Student: The target is a bacterial glutaredoxin-related protein, with this sequence: MIRIYGMSTCPDCMSVEEQVKGDSRYEVIDIGEHIRNLKEFMHLRDQSPVFDEAKRSGAVGIPCFVLEDGTVTLNPEDAGLHARPEEEGPSCSLDGKGC

The binder is a nanobody that starts as: QVQLQESGGGSVQPGGSLTLSCAASGYTDSITFMGWFRQAPGKENEGVAAILIETGKLTYADSVKGRFTISRDNAKDTVYLRMNSLKPEDTAIYYCASFVLPAGSSSLKLYWGQGTQVTVSS

Folding the sequences together gives this model.
């Protein structure tokens, strides 16, 4: 099971949460819903070098993905997902072209 | 930018009370989350209490639930932590933190205050 640390006020997090809705391969962990989840994320953030650039730029570093082998990554493509599109919402066609 | 200023720390006997304040300034309309963390000597930083600004949802660490109360003053962009029934184990530097979604951004930024000392001892 792939864990996704995120928060509902983060547009990038909302995008990946929508992609995994109803998918049992993924577990969404909302760091704003309980301090226990925030503590888990902050420990991960303090221990993993993948957050070095986020820390330098002042970013929180979410969405964050922990793969089944324990690999930590901030790239949704490493978890089989896609990044938030340049244009989001209803302007995209549902026929699969250009979105 | 967002700047955070803590106040209200100090020394108190076990069983006593203190109220911490965290005043936010700058682009405060973009704040989405405010919370308190603490760090005791030789320990990791841990979350204490937080409020999700858009929903008003509150969350507390199990170690402080029932003793601490987080609240927010919307008019002043200030978050409070009322600490009752204080124990020596609550001794720490308390830090205010905020998550901010800058205009036009899809990712959150993290800001910290400078910290305020709370000491619970006789």
């Amino acid at each position: 099971m792939i864990r996704i640390y995120g928060m509902s006020t983060c547009p990038d997090c909302m995008s990946v949460e929508e992609q995994v809705k109803g998918d049992s391969r993924y577990e969404v962990i909302d760091i704003g819903e309980h301090i226990r989840n925030l503590k888990e994320f902050m420990h991960l953030r303090d221990q993993s070098p993948v957050f070095d650039e986020a820390k330098r730029s002042g970013a929180v570093g979410i969405p964050c993905f922990v793969l089944e082998d324990g690999t930590v990554t901030l790239n949704p493509e490493d978890a089989g997902l896609h990044a938030r599109p340049e244009e989001e919402g209803p302007s995209c066609s549902l026929d699969g072209k250009g979105c | 930018q967002v700047q955070l200023q803590e106040s209200g720390g100090g020394s108190v006997q076990p069983g006593g009370s203190l109220t911490l304040s965290c005043a936010a300034s700058g682009y405060t309309d973009s704040i989405t989350f405010m919370g308190w963390f603490r760090q005791a000597p030789g320990k990791e930083n841990e979350g204490v209490a937080a409020i999700l600004i858009e929903t008003g949802k509150l969350t507390y660490a199990d170690s402080v639930k029932g003793r601490f109360t987080i609240s927010r003053d919307n008019a002043k962009d200030t978050v409070y932590l009322r600490m009752n029934s204080l124990k020596p184990e609550d001794t720490a530097i308390y830090y205010c933190a905020s998550f901010v979604l800058p205009a036009g951004s899809s990712s959150l930024k993290l800001y910290w205050g400078q910290g305020t000392q709370v000491t619970v001892s006789s």

Where does it sit?

Tutor: On a site formed by the target's Met7 to Asp12, Ile31 to His43 and Ser57 to Ile62. Numbering is sequential along each chain, with no antibody scheme. Every structure and every change in binding here is computed rather than measured.

Student: What does F33P do in the binder's CDR1?

Tutor: It is predicted to be severely damaging. Phe33 rests against target Met7 and Leu38, and with proline the binder has no reliable placement. Proline probably both removes hydrophobic bulk and constrains the backbone.

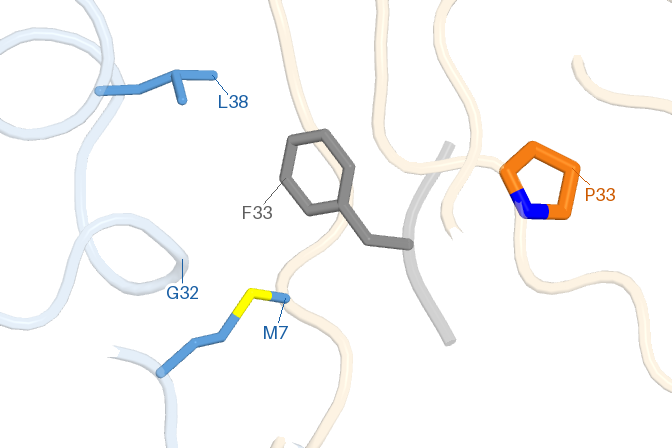
F33P laid onto the earlier pose, with the old side chain gray, the new one orange, and target Met7, Gly32 and Leu38 blue. Dashes in these pictures mark polar contacts in a single prediction; the description keeps to bonds found in a majority of the models.

Student: And K57S+L101P+S106R, across CDR2 and CDR3?

Tutor: This variant is expected to be a much weaker binder. In the starting design, Lys57 forms a salt bridge with target Glu33, Leu101 touches target Pro11, and Ser106 hydrogen-bonds to target Asp12. The variant's pose is uncertain, and no single edit can be blamed.

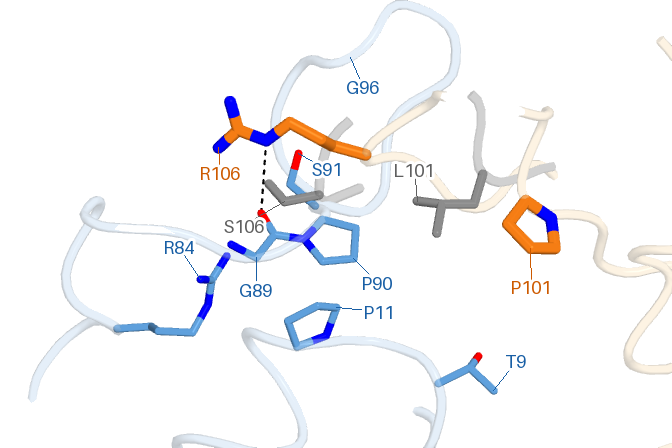
S106R and L101P near target Thr9, Pro11 and Arg84.

Student: What about F33M+S105A+K109R?

Tutor: It is predicted to be advantageous and becomes the incumbent, the design that further edits build on. Met33 keeps target Met7 and trades target Leu38 for Gly32. In CDR3, Ala105 only grazes target Pro11, as serine does, while Arg109 keeps the hydrogen bond to the backbone of target Ser57 and adds contact with target Gly58.

Nearby, binder Ser107 and Leu108 both engage target Ile62, though binder Phe99 loses target Met7 and Ile31. CDR3 may settle better, but the credit belongs to the set.

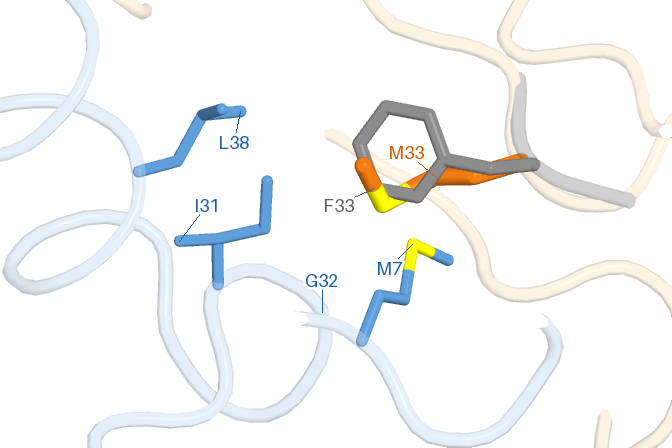
F33M beside target Met7, Ile31, Gly32 and Leu38.

Student: How does L52Y+L101Q+S106I compare?

Tutor: A far weaker binder is expected, with no dependable pose. In the incumbent, Leu52 in CDR2 lies against target Gly32, Leu101 meets target Pro11, and Ser106 bonds to target Asp12. Extra bulk, added polarity or the lost serine hydroxyl could each contribute.

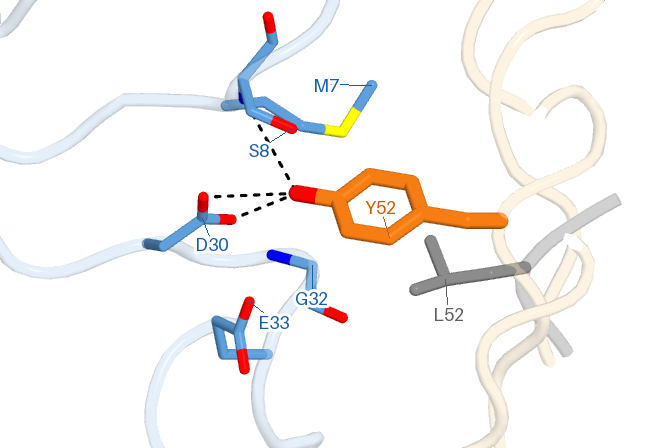
L52Y near target Met7, Asp30, Gly32 and Glu33.

Student: What happens with L108I in CDR3?

Tutor: It is predicted to be damaging. Both residues pair backbones with target Val60 and touch target Ile62, but isoleucine contacts target Cys10 in place of Met7. Binder Ser107 also loses its hydrogen bond to the backbone of target Ile62. Branching closer to the main chain may shift the loop.

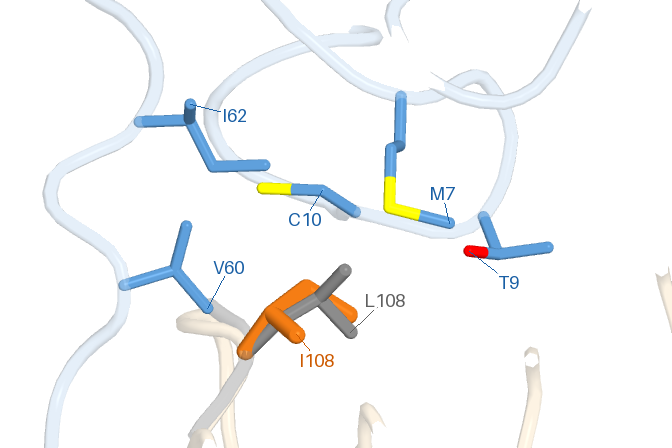
L108I among target Met7, Cys10, Val60 and Ile62.

Student: And T32Q+M34V+L110I?

Tutor: This variant is expected to be a stronger binder and takes over as the incumbent. In CDR1, Gln32 adds a hydrogen bond to the existing contact with target Thr9, perhaps through its longer reach, while position 34 has no lasting target contact either way. In CDR3, Ile110 keeps the backbone pairing with target Gly58 and picks up contact with target Val60. Their contributions cannot be separated.

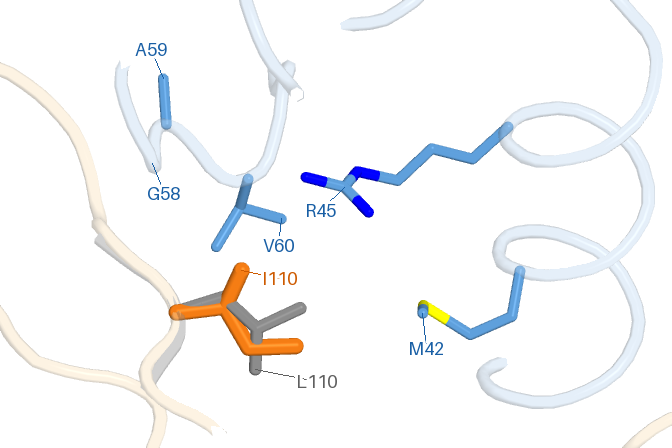
L110I near target Met42, Gly58 and Val60.

Student: What does A105L do in CDR3?

Tutor: It is predicted to be highly damaging. Leucine, like alanine, hardly reaches target Pro11, and binder Ser106 even gains contact with that proline. The contacts do not explain this loss.

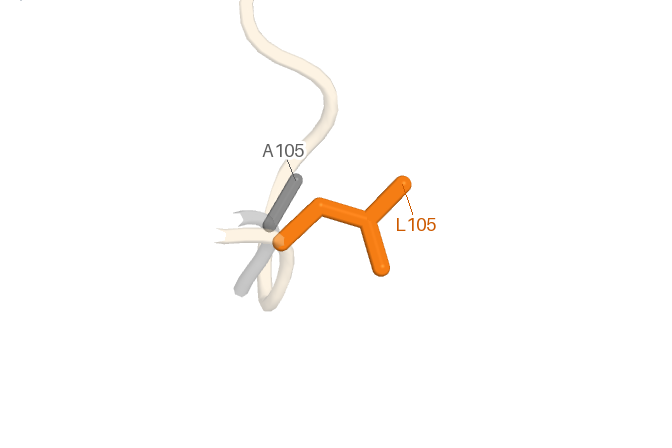
A105L, with no target residue close enough to draw.

Student: How about L108Y?

Tutor: A much weaker binder is expected. Leu108 nestles among target Met7, Val60 and Ile62, whereas the tyrosine variant cannot be placed with confidence. Together with the isoleucine result, this suggests a hydrophobic patch that is selective about shape as well as size.

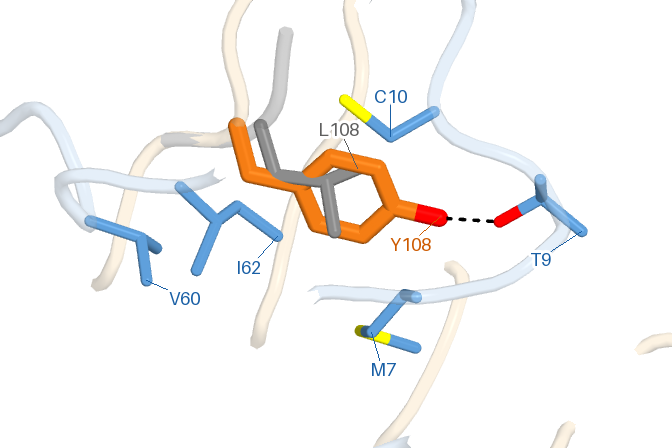
L108Y among target Met7, Cys10, Val60 and Ile62.

Student: And S107V, next door?

Tutor: That edit is predicted to be severely damaging. Ser107 hydrogen-bonds to the backbone of target Ile62; valine has no hydroxyl and leans on target Ala59 instead. Binder Ser106 also loses both bonds to target Asp12, and binder Gln32 its bond to target Thr9, so the disturbance seems to spread.

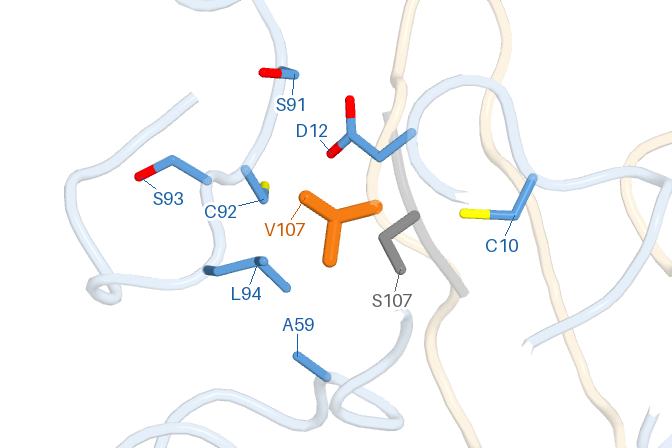
S107V near target Cys10, Asp12 and Ala59.

Student: What comes of Q32V+V100T+I110L?

Tutor: It is predicted to be tolerated, with no clear gain, so the incumbent stays. Val32 gives up the hydrogen bond to target Thr9 and only brushes the surface. Position 100 in CDR3 has no persistent target contact either way, and Leu110 holds target Gly58 and Val60 as isoleucine does. Unless the edits offset one another, neither Gln32 nor Ile110 seems essential.

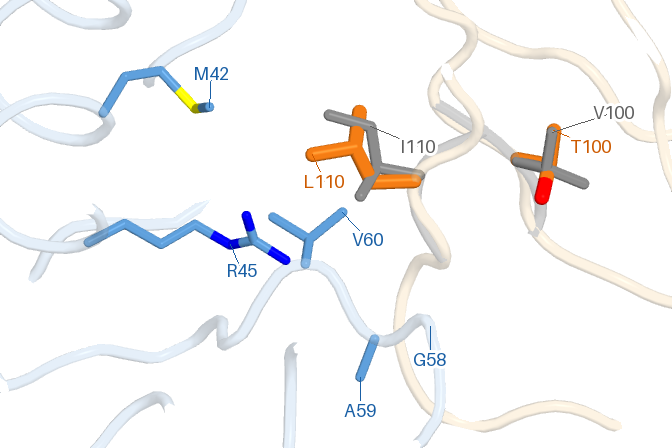
I110L and V100T, with target Met42, Gly58 and Val60.

Student: What about T59S in CDR2?

Tutor: A stronger binder is expected, and this becomes the incumbent. Serine keeps threonine's contacts with target His34 and Ile35, including the hydrogen bond to the latter's backbone, but drops a hydrogen bond to that histidine. The contacts do not explain the gain; perhaps the hydroxyl sits more easily without the neighboring methyl.

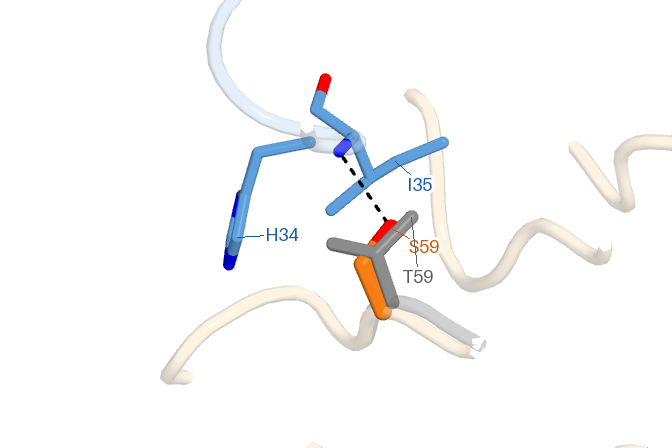
T59S beside target His34 and Ile35.

Student: And L52R, in the same loop?

Tutor: It is predicted to be tolerated but about neutral, and is not carried forward. Arginine retains leucine's contact with target Gly32 and reaches further, touching target Met7, hydrogen-bonding to target Ser8 and forming a salt bridge with target Asp30. Binder Gln32 loses its packing against target Thr9. The cost of desolvating and ordering a long charged side chain may cancel the gains.

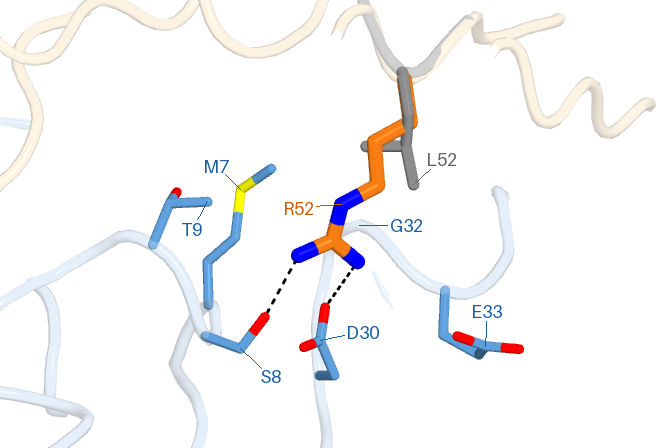
L52R near target Met7, Ser8, Asp30 and Gly32.

Student: How does L101N+S106K+R109K fare, all in CDR3?

Tutor: It is expected to be a far weaker binder. Asn101 swaps packing against target Pro11 for a bond to the backbone of target Thr9. Lys106 abandons both bonds to target Asp12 for a salt bridge with target Glu86, while Lys109 keeps arginine's contacts.

Binder Ser107 also loses target Ile62, and binder Glu46 its salt bridge with target Lys39. The new polar contacts apparently fail to replace the old ones.

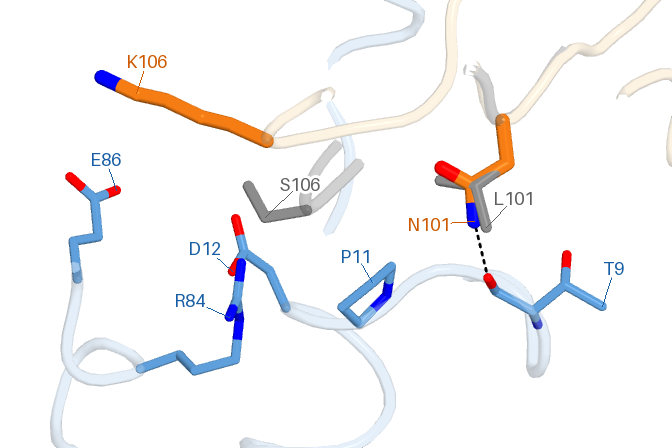
S106K and L101N near target Thr9, Pro11, Asp12 and Glu86.

Student: What does S107V do now that the incumbent carries Ser59?

Tutor: Again it is predicted to be highly damaging. Valine exchanges the bond to target Ile62 for contact with target Ala59. Binder Ser106 loses both bonds to target Asp12, and gaining target Pro11 and Arg84 does not appear to compensate. The repeat suggests that position 107 helps hold its neighbor in place.

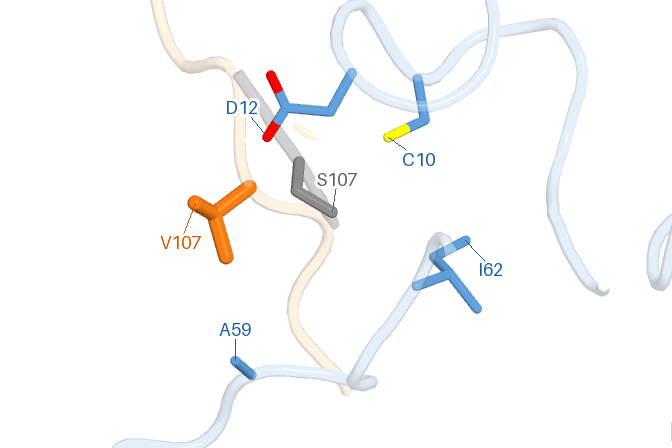
S107V with target Cys10, Asp12, Ala59 and Ile62.

Student: And S59N+S107L+I110V?

Tutor: This variant is expected to be a much weaker binder, and its position on the target is unresolved. In the incumbent, these three residues bond to the backbones of target Ile35, Ile62 and Gly58, respectively. Losing the hydroxyl at 107 is a plausible cause, given S107V, but the other edits may contribute.

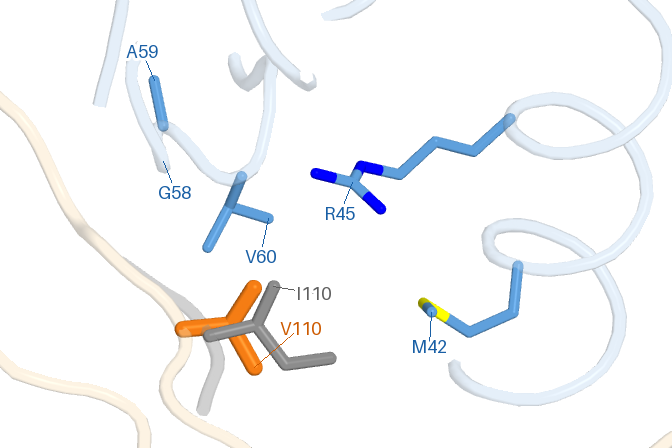
I110V near target Met42, Gly58 and Val60.

Student: What about S107T?

Tutor: Threonine is predicted to be tolerated, leaving the incumbent in place. It preserves serine's hydrogen bond to the backbone of target Ile62. Threonine has nearly valine's shape but carries a hydroxyl, which suggests that valine suffers from lacking that group more than from its branching.

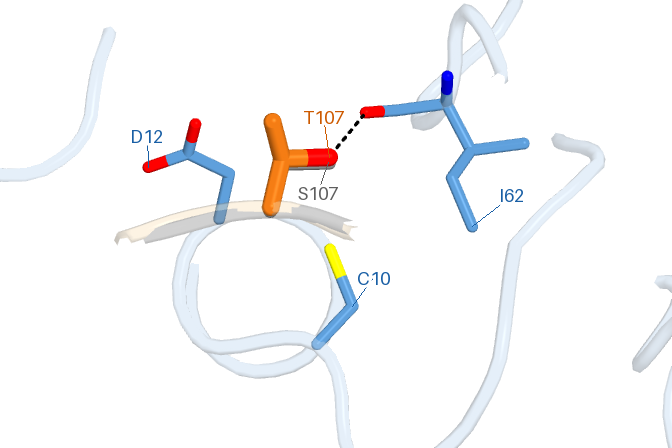
S107T beside target Cys10, Asp12 and Ile62.

Student: How does S106V compare?

Tutor: A weaker binder is expected. Valine keeps the backbone pairing with target Asp12 and rests against target Pro11, Asp12 and Arg84, but serine's other hydrogen bond to the aspartate is gone. Binder Gln32 also loses its bond to target Thr9. A hydroxyl probably suits that carboxylate better than methyl groups do.

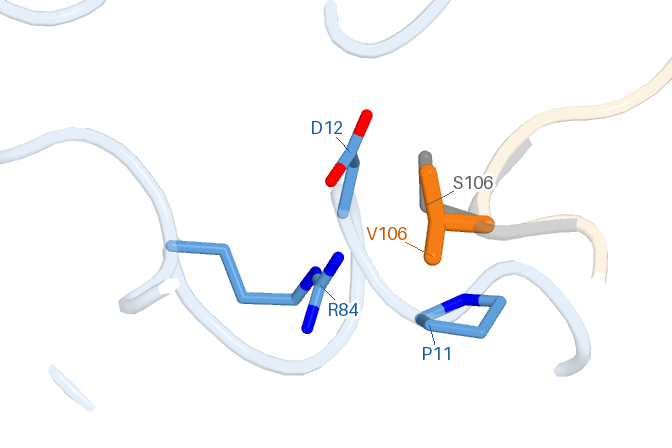
S106V beside target Pro11, Asp12 and Arg84.

Student: And L58A in CDR2?

Tutor: It is predicted to be advantageous and joins the incumbent. Neither leucine nor alanine makes sustained contact with the target, and the salt bridge between binder Glu46 and target Lys39 disappears. The contacts leave this improvement unexplained.

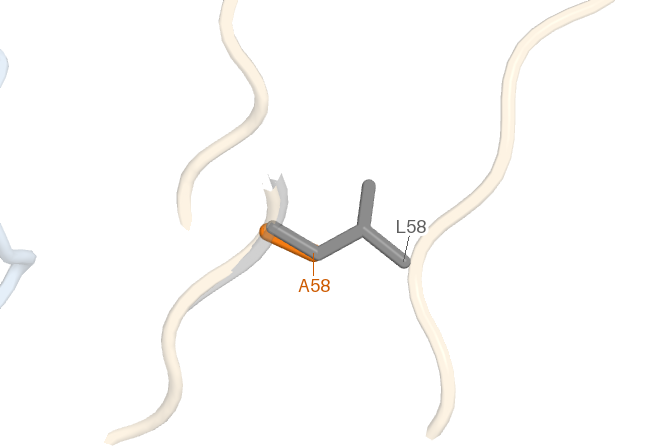
L58A, with no target residue near enough to show.

Student: Which design is best overall?

Tutor: The one carrying T32Q+F33M+M34V+L58A+T59S+S105A+K109R+L110I. It is expected to be a much stronger binder than the starting design, and its interface is modelled with confidence. Its sequence is: QVQLQESGGGSVQPGGSLTLSCAASGYTDSIQMVGWFRQAPGKENEGVAAILIETGKASYADSVKGRFTISRDNAKDTVYLRMNSLKPEDTAIYYCASFVLPAGASSLRIYWGQGTQVTVSS

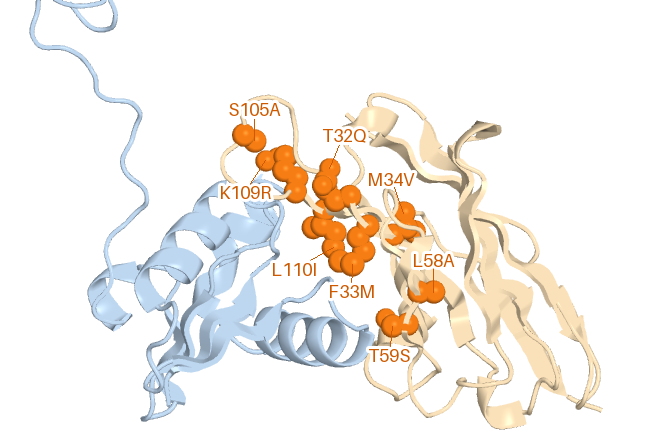
The whole final complex, with the target pale blue, the binder pale orange, and side chains that differ from the start as orange spheres.

Student: So what does this target want from a binder?

Tutor: The predictions favor a CDR3 whose residues 106 to 110 hydrogen-bond to the target's backbone at Asp12, Ile62, Val60, Ser57 and Gly58, in that order. They favor serine at 106, serine or threonine at 107, and leucine at 108 against target Met7, Val60 and Ile62. Either isoleucine or leucine appears to serve at 110, while Ala105 and Arg109 are supported as part of a set.

Around that core, they favor serine at 59 against target His34 and Ile35, and alanine at 58. Binder Met33, Phe37 and Phe99 cover target Leu38 with hydrophobic side chains, and binder Lys57 pairs with target Glu33, though their individual worth is not established. Binder positions 32 and 52 look more permissive.

The predictions disfavor proline at 33, leucine at 105, isoleucine or tyrosine at 108, and giving up the hydroxyl at 106 or especially 107, even in exchange for new contacts.